The target is a ribosomal protein S18 acetylase RimI-like enzyme from Gammaproteobacteria.

Target sequence: MEYGLRQATEDDYEFCYDLTKQNMYDLFCRHWGGWVDSEFRKGFVIENIQILLVHGQRIGYFCCKVSEDSIYIDNLQIASRYQGRGIGGKILSDFLDRHRDTVIKLTTFVDNPAAKLYERLDFQVVEKNGPTIKMEKNLTRLCRAPTSNAGEH

Starting minibinder sequence: GLTEKDRKELYEALEDSYKEYVEKQERLVRLKKLFVEKQEEFAKAKEEGADEEEIAKTEKEVKLTKGYIDNTKRNLVIIQRDIAETIEVLENN

Here is the predicted structure of the unmutated complex.
């Protein structure tokens, strides 16, 4: 299934809000005592958000925060009618391929179904903190060859 | 233009949306019944003079169940919108 990405605008707020609340409300109630509108609004920074399109329809969004030495996947939300079709895995796989030289980090609830997807993409659990787990994919620290050895002539 | 494969995918998405709509309607019925039960438990705890912890617990359960109802109603609206958008793509391509 082919997908497109475009930069979010403020006109995408209601779409992102509705989709995130639809997908995450039960988890937030179970683990954090409920959904708080102002917390979602604080996290809606259009510069960090790409809108996922399939057949010209908005079907999801992908949010990441880039820092100096890592990228944090803040949110990936897909409409329920497109879940289970491999599109989340394809988006993440494409993203990981573009950023092979960077540590990729995320946090998820232990019982979020998406955790299985992250495990299949070789993210490792690095911390557990109550109902959440922090996961990382970091090939550069484990596989990086010393550059000083490349100069042996 | 939509290919035959694209049209099949959109019809499958429509079918999944209709199934989800029915599931959410059924959930809404169950949640409305549960809401009445939780309201009765809260009222009974107050009437019988339960301690503050039990009253707060039953009140929290009422509020939580109301939240699930409101969220399910919102999801039904979203599913209807998704269906309409998918139909529009099929009709315009």
């Amino acid at each position: 299934m082919e997908y497109g990405l475009r930069q979010a605008t403020e006109d995408d707020y209601e779409f992102c809000y509705d989709l995130t609340k639809q997908n995450m409300y039960d988890l937030f109630c179970r683990h954090w005592g409920g959904w708080v509108d102002s917390e979602f609004r604080k996290g809606f920074v259009i510069e960090n958000i790409q809108i996922l399109l399939v057949h010209g329809q908005r079907i999801g969004y992908f949010c990441c925060k880039v820092s100096e030495d890592s990228i944090y996947i803040d949110n990936l939300q897909i409409a329920s009618r497109y879940q289970g079709r491999g599109i989340g895995g394809k988006i993440l796989s494409d993203f990981l391929d573009r950023h092979r030289d960077t540590v990729i980090k995320l946090t998820t609830f232990v019982d979020n179904p998406a955790a299985k997807l992250y495990e299949r993409l070789d993210f490792q659990v690095v911390e557990k903190n109550g109902p959440t787990i922090k996961m990382e994919k970091n090939l550069t620290r484990l596989c990086r060859a010393p550059t000083s050895n490349a100069g042996e002539h | 233009g939509l290919t035959e494969k694209d049209r099949k995918e959109l019809y499958e998405a429509l079918e999944d949306s209709y199934k989800e709509y029915v599931e959410k309607q059924e959930r809404l019925v169950r949640l409305k019944k549960l809401f009445v039960e939780k309201q009765e438990e809260f009222a009974k705890a107050k009437e019988e003079g339960a301690d503050e912890e039990e009253i707060a617990k039953t009140e929290k359960e009422v509020k939580l169940t109301k939240g699930y109802i409101d969220n399910t109603k919102r999801n039904l609206v979203i599913i209807q919108r998704d269906i309409a958008e998918t139909i529009e793509v099929l009709e315009n391509n």

All structures and binding outcomes here are computed predictions, not measurements.

Problem: For the V89I candidate, indicate the direction of any predicted change in binding.

Solution: Downward: predicted binding deteriorates. V89, on the binder's second helix, rests against target Q57. Isoleucine adds just one carbon, and the candidate has no reliable pose to explain the drop. The starting sequence remains the working design.

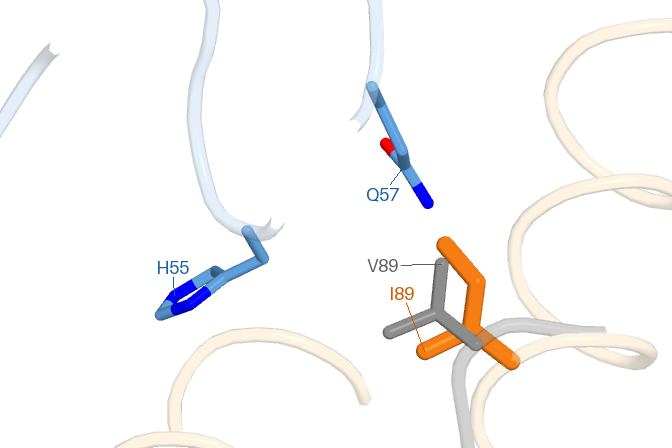
V89I overlaid on the earlier pose, with the old side chain gray, the new one orange, and target H55 and Q57 blue. Only one of the repeated predictions is pictured each time, with dashes for its possible hydrogen bonds; the discussion ignores those that don't recur across predictions.

Problem: If the working design acquires R74K, which way does modelled binding move?

Solution: Downward, most likely. Binder R74, on the second helix, lies against target K21 despite their like charges. Lysine keeps the charge but cannot be placed confidently, so arginine's reach or broad tip may matter. R74 stays.

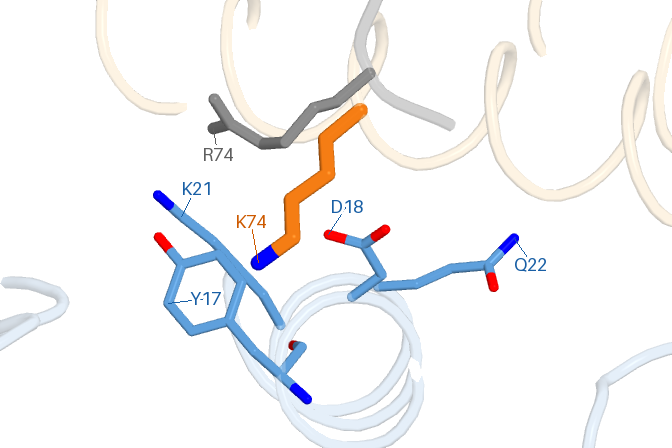
R74K overlaid on the earlier pose, near target Y17, D18, K21 and Q22.

Problem: Does the R27H candidate show enhanced predicted affinity over the working design?

Solution: No, diminished. R27, on the binder's first helix, forms a salt bridge with target D26. Histidine is shorter and mostly neutral, so it probably cannot sustain that pairing. The candidate's pose is uncertain, and it is dropped.

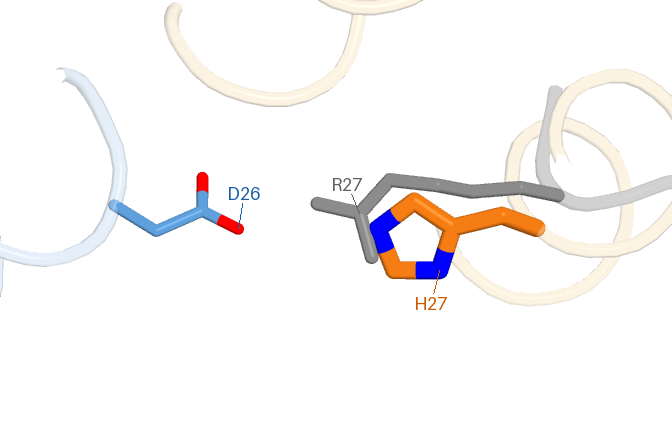
R27H beside target D26.

Problem: With E20D and N71Q together, would you expect a stronger or weaker binder?

Solution: Weaker, by prediction. Binder E20, on the first helix, hydrogen-bonds to target S80, while N71, on the second, leans on target Y25. One side chain shortens and the other lengthens, but this candidate has no dependable pose and cannot separate their effects. The pair is set aside.

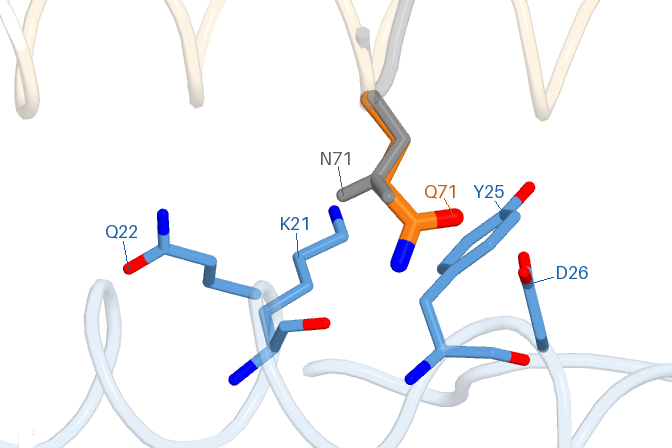
N71Q overlaid on the earlier pose, near target K21, Q22, Y25 and D26.

Problem: A13R with I79V: good idea or bad idea for binding?

Solution: Bad idea; predicted binding drops. The binder's small A13, on the first helix, nestles against target R81 and Y82, where arginine could bring crowding and repulsion. Binder I79, on the second, only grazes target Q22. No clear pose emerges and either substitution could be responsible, so neither is kept.

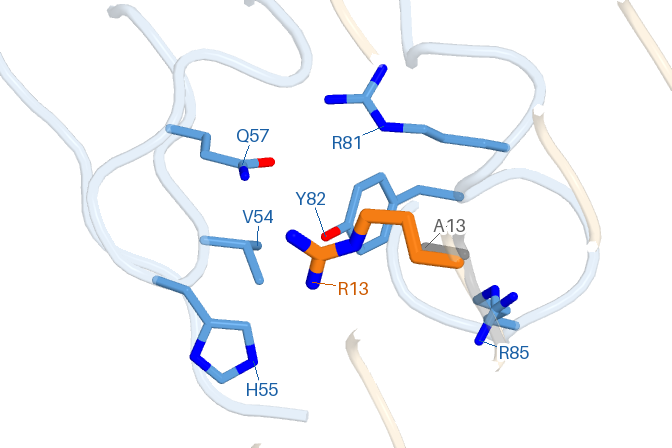
A13R overlaid on the earlier pose, near target R81, Y82 and R85.

Problem: For the D6E candidate, give the direction of any change in computed binding.

Solution: Downward. Binder D6 sits against target H55, early in the first helix. Glutamate retains the charge, which suggests that its extra length fits poorly, though no trustworthy pose confirms this. D6 stays.

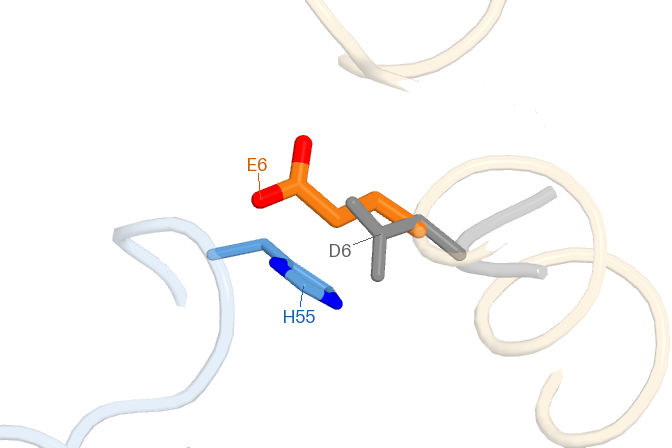
D6E beside target H55.

Problem: Suppose the working design acquires N71S. Where does predicted binding go?

Solution: Downward, most likely. Serine may be too small to cover the ring of target Y25 as binder N71 does, although the new contacts are unresolved. The substitution is discarded.

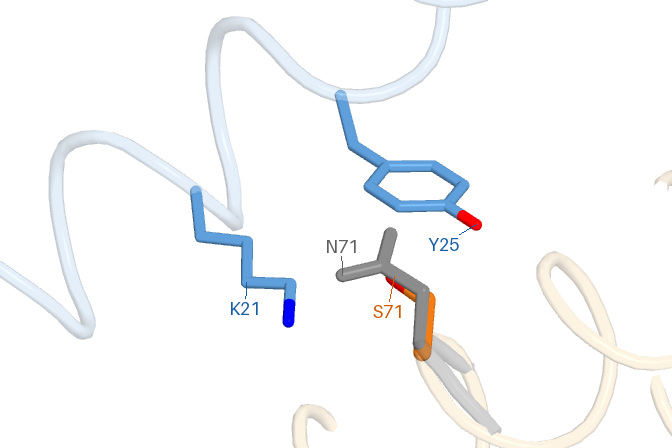
N71S overlaid on the earlier pose, near target K21 and Y25.

Problem: Does the candidate carrying L10Y and A13D show enhanced computed affinity?

Solution: No, diminished. On the first helix, binder L10 meets target H55, and binder A13 meets target R81 and Y82. Both replacements are larger and more polar, which may disturb a close fit, even though aspartate complements arginine's charge. With the pose unsettled and the effects entangled, both are dropped.

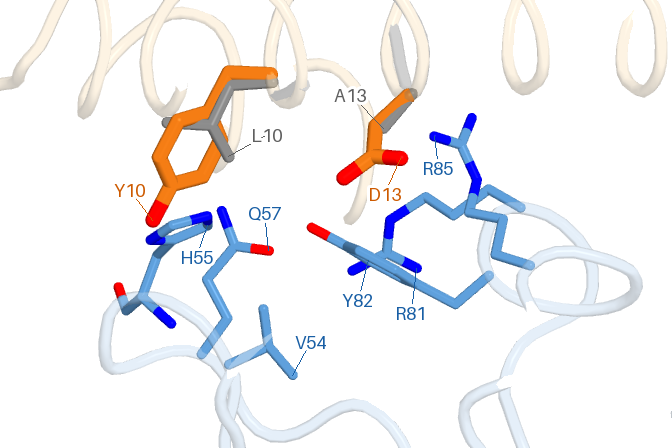
L10Y and A13D overlaid on the earlier pose, near target H55, R81 and Y82.

Problem: With D16A and E40K, would you expect a stronger or weaker binder?

Solution: Weaker, as modelled. Alanine cannot form binder D16's salt bridge to target R85. Binder E40, further along the first helix, has no lasting target contact, but its charge reversal could also matter. The candidate lacks a reliable pose and is not kept.

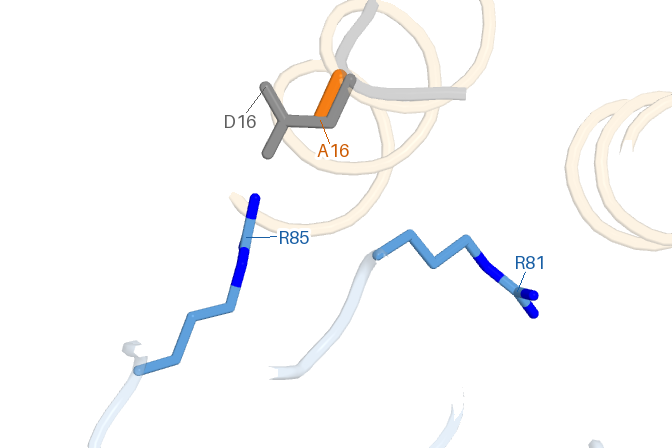
D16A beside target R81 and R85.

Problem: E20D alone: good idea or bad idea for binding?

Solution: Good idea; predicted affinity rises sharply. Binder D20 keeps the hydrogen bond to target S80 with a shorter, less flexible side chain, perhaps seating the helices better. Elsewhere, binder R74 gains contact with target Y17 and loses its close like-charge encounter with target K21. E20D enters the working design, and its success points to N71Q as the liability in the earlier pair.

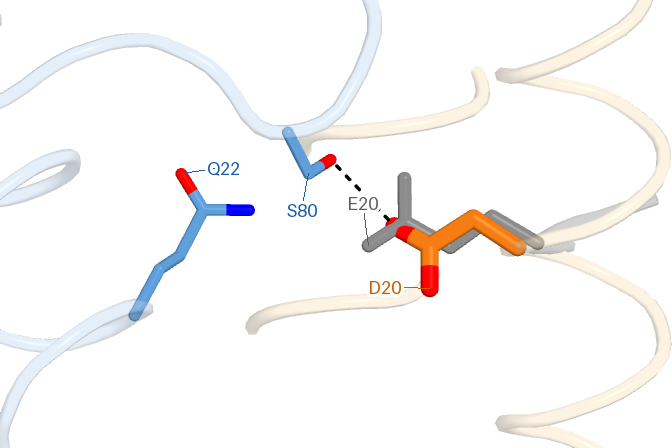
E20D beside target Q22 and S80.

Problem: For the I79L candidate, indicate the direction of any change in binding.

Solution: Steeply downward, by prediction. Binder I79 hardly reaches target Q22, and the candidate has no convincing pose, so contacts do not explain the loss. Leucine's different branching might disturb the binder's own packing. I79 stays.

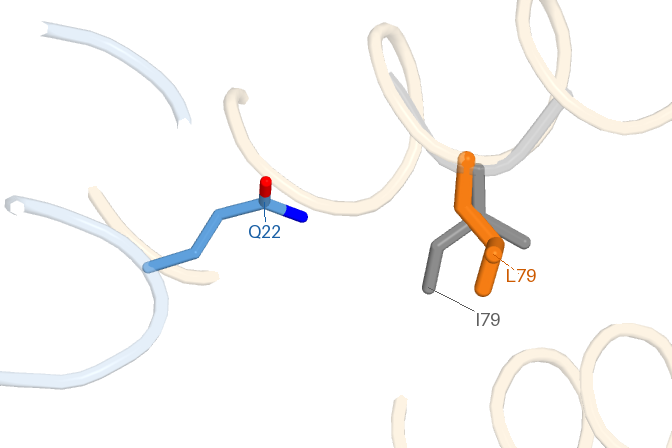
I79L overlaid on the earlier pose, near target Q22.

Problem: If the working design acquires Y68F, which way does modelled binding move?

Solution: Upward, most likely. On the binder's second helix, either ring lies against target Y25, D26 and C29. The contacts do not explain the gain, though removing the hydroxyl may make the ring easier to bury. Y68F is carried forward.

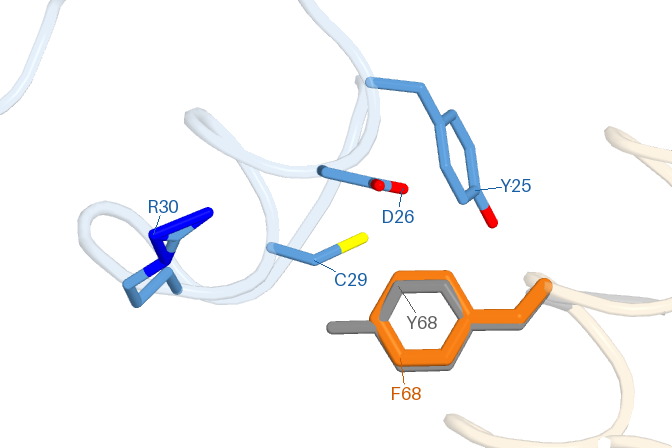
Y68F beside target Y25, D26, C29 and R30.

Problem: Does the candidate with E12N and I78F show enhanced predicted affinity?

Solution: No, greatly diminished. On the first helix, binder N12 retains E12's backbone hydrogen bond with target R85. On the second, binder I78 touches target D18 and Q22, whereas F78 touches only D18. Binder R74 and R81 lose their salt bridges to target D18, with R74 now lying against target K21, and binder G67 loses its backbone hydrogen bond to target Y25. The bulky ring may displace this helix, but E12N could contribute. Neither is kept.

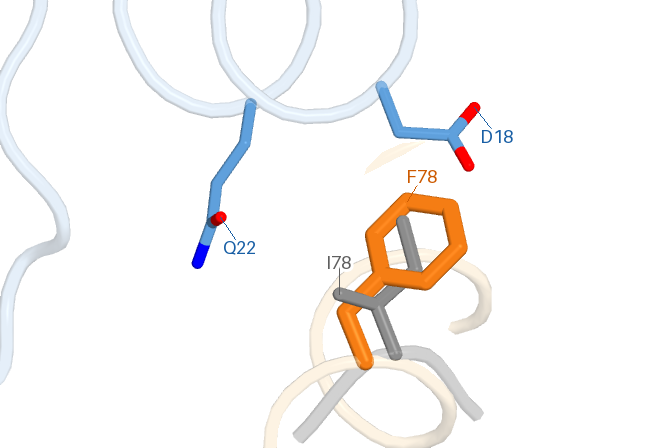
I78F beside target D18 and Q22.

Problem: With V89I in the current working design, would you expect a stronger or weaker binder?

Solution: Neither; predicted binding is comparable. Isoleucine meets target Q57 just as valine does, so its earlier penalty seems to depend on the surrounding design. The working design is unchanged.

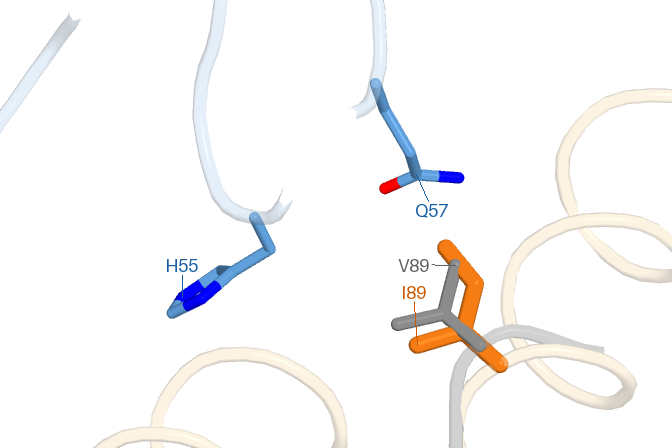
V89I beside target H55 and Q57.

Problem: N71H with V89I: good idea or bad idea for binding?

Solution: Good idea; computed affinity rises. Binder H71 keeps the contact with target Y25 and adds target K21, while binder I89 stays against target Q57. Binder N75 loses contact with target Q22, and binder T86 loses a hydrogen bond to target Q57. Since V89I alone changes little, N71H probably supplies the gain; its flat ring may cover this patch better than asparagine, glutamine or serine. Both substitutions are kept.

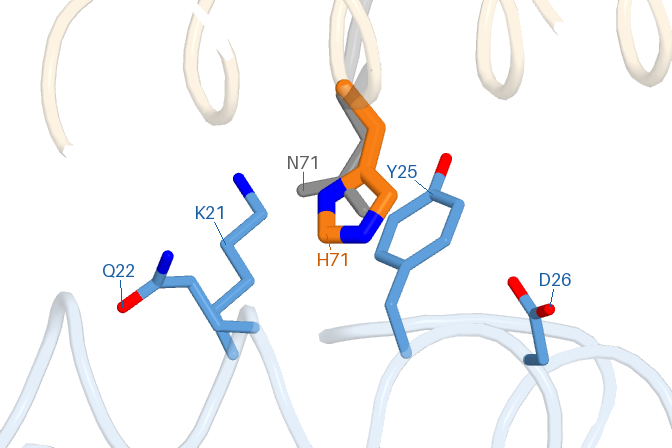
N71H beside target K21, Q22, Y25 and D26.

The best design overall carries E20D, Y68F, N71H and V89I. Its interface is confidently modelled, and it is predicted to bind far better than the start.

Final sequence: GLTEKDRKELYEALEDSYKDYVEKQERLVRLKKLFVEKQEEFAKAKEEGADEEEIAKTEKEVKLTKGFIDHTKRNLVIIQRDIAETIEILENN

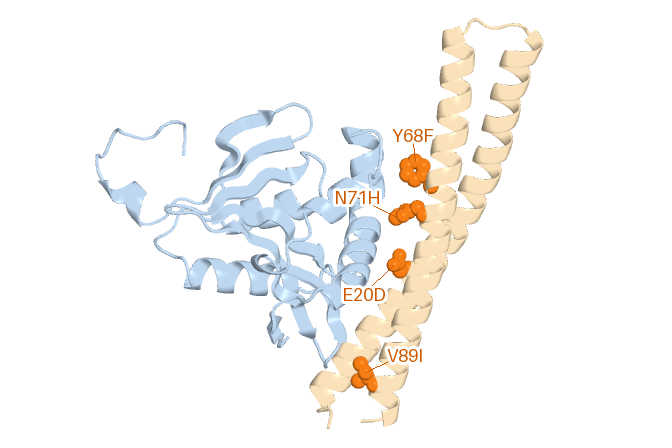
The final complex, with the target pale blue, the binder pale orange and the substituted side chains as orange spheres.

On the binder's first helix, the predictions favor D6, E9 and L10 around target H55, a small alanine at 13 against target R81 and Y82, and acidic residues at 12 and 16 near target R85 and R81. They prefer a short aspartate at 20 for target S80 and a long, positive arginine at 27 for target D26.

On the second helix, they favor phenylalanine at 68 and histidine at 71 around target Y25, supported by binder G67's backbone hydrogen bond and binder L64 against target C29. Target D18 is best met by binder R74, R81 and I78, target R81 by binder D82, and target Q57 by valine or, in the improved design, isoleucine at 89.

The predictions discourage D6E, R27H, N71S, N71Q, R74K and especially I79L, conservative as several of these look. Larger residues at 10, 13 and 78, and loss of charge at 12 or 16, also seem best avoided, though that evidence comes only from paired substitutions.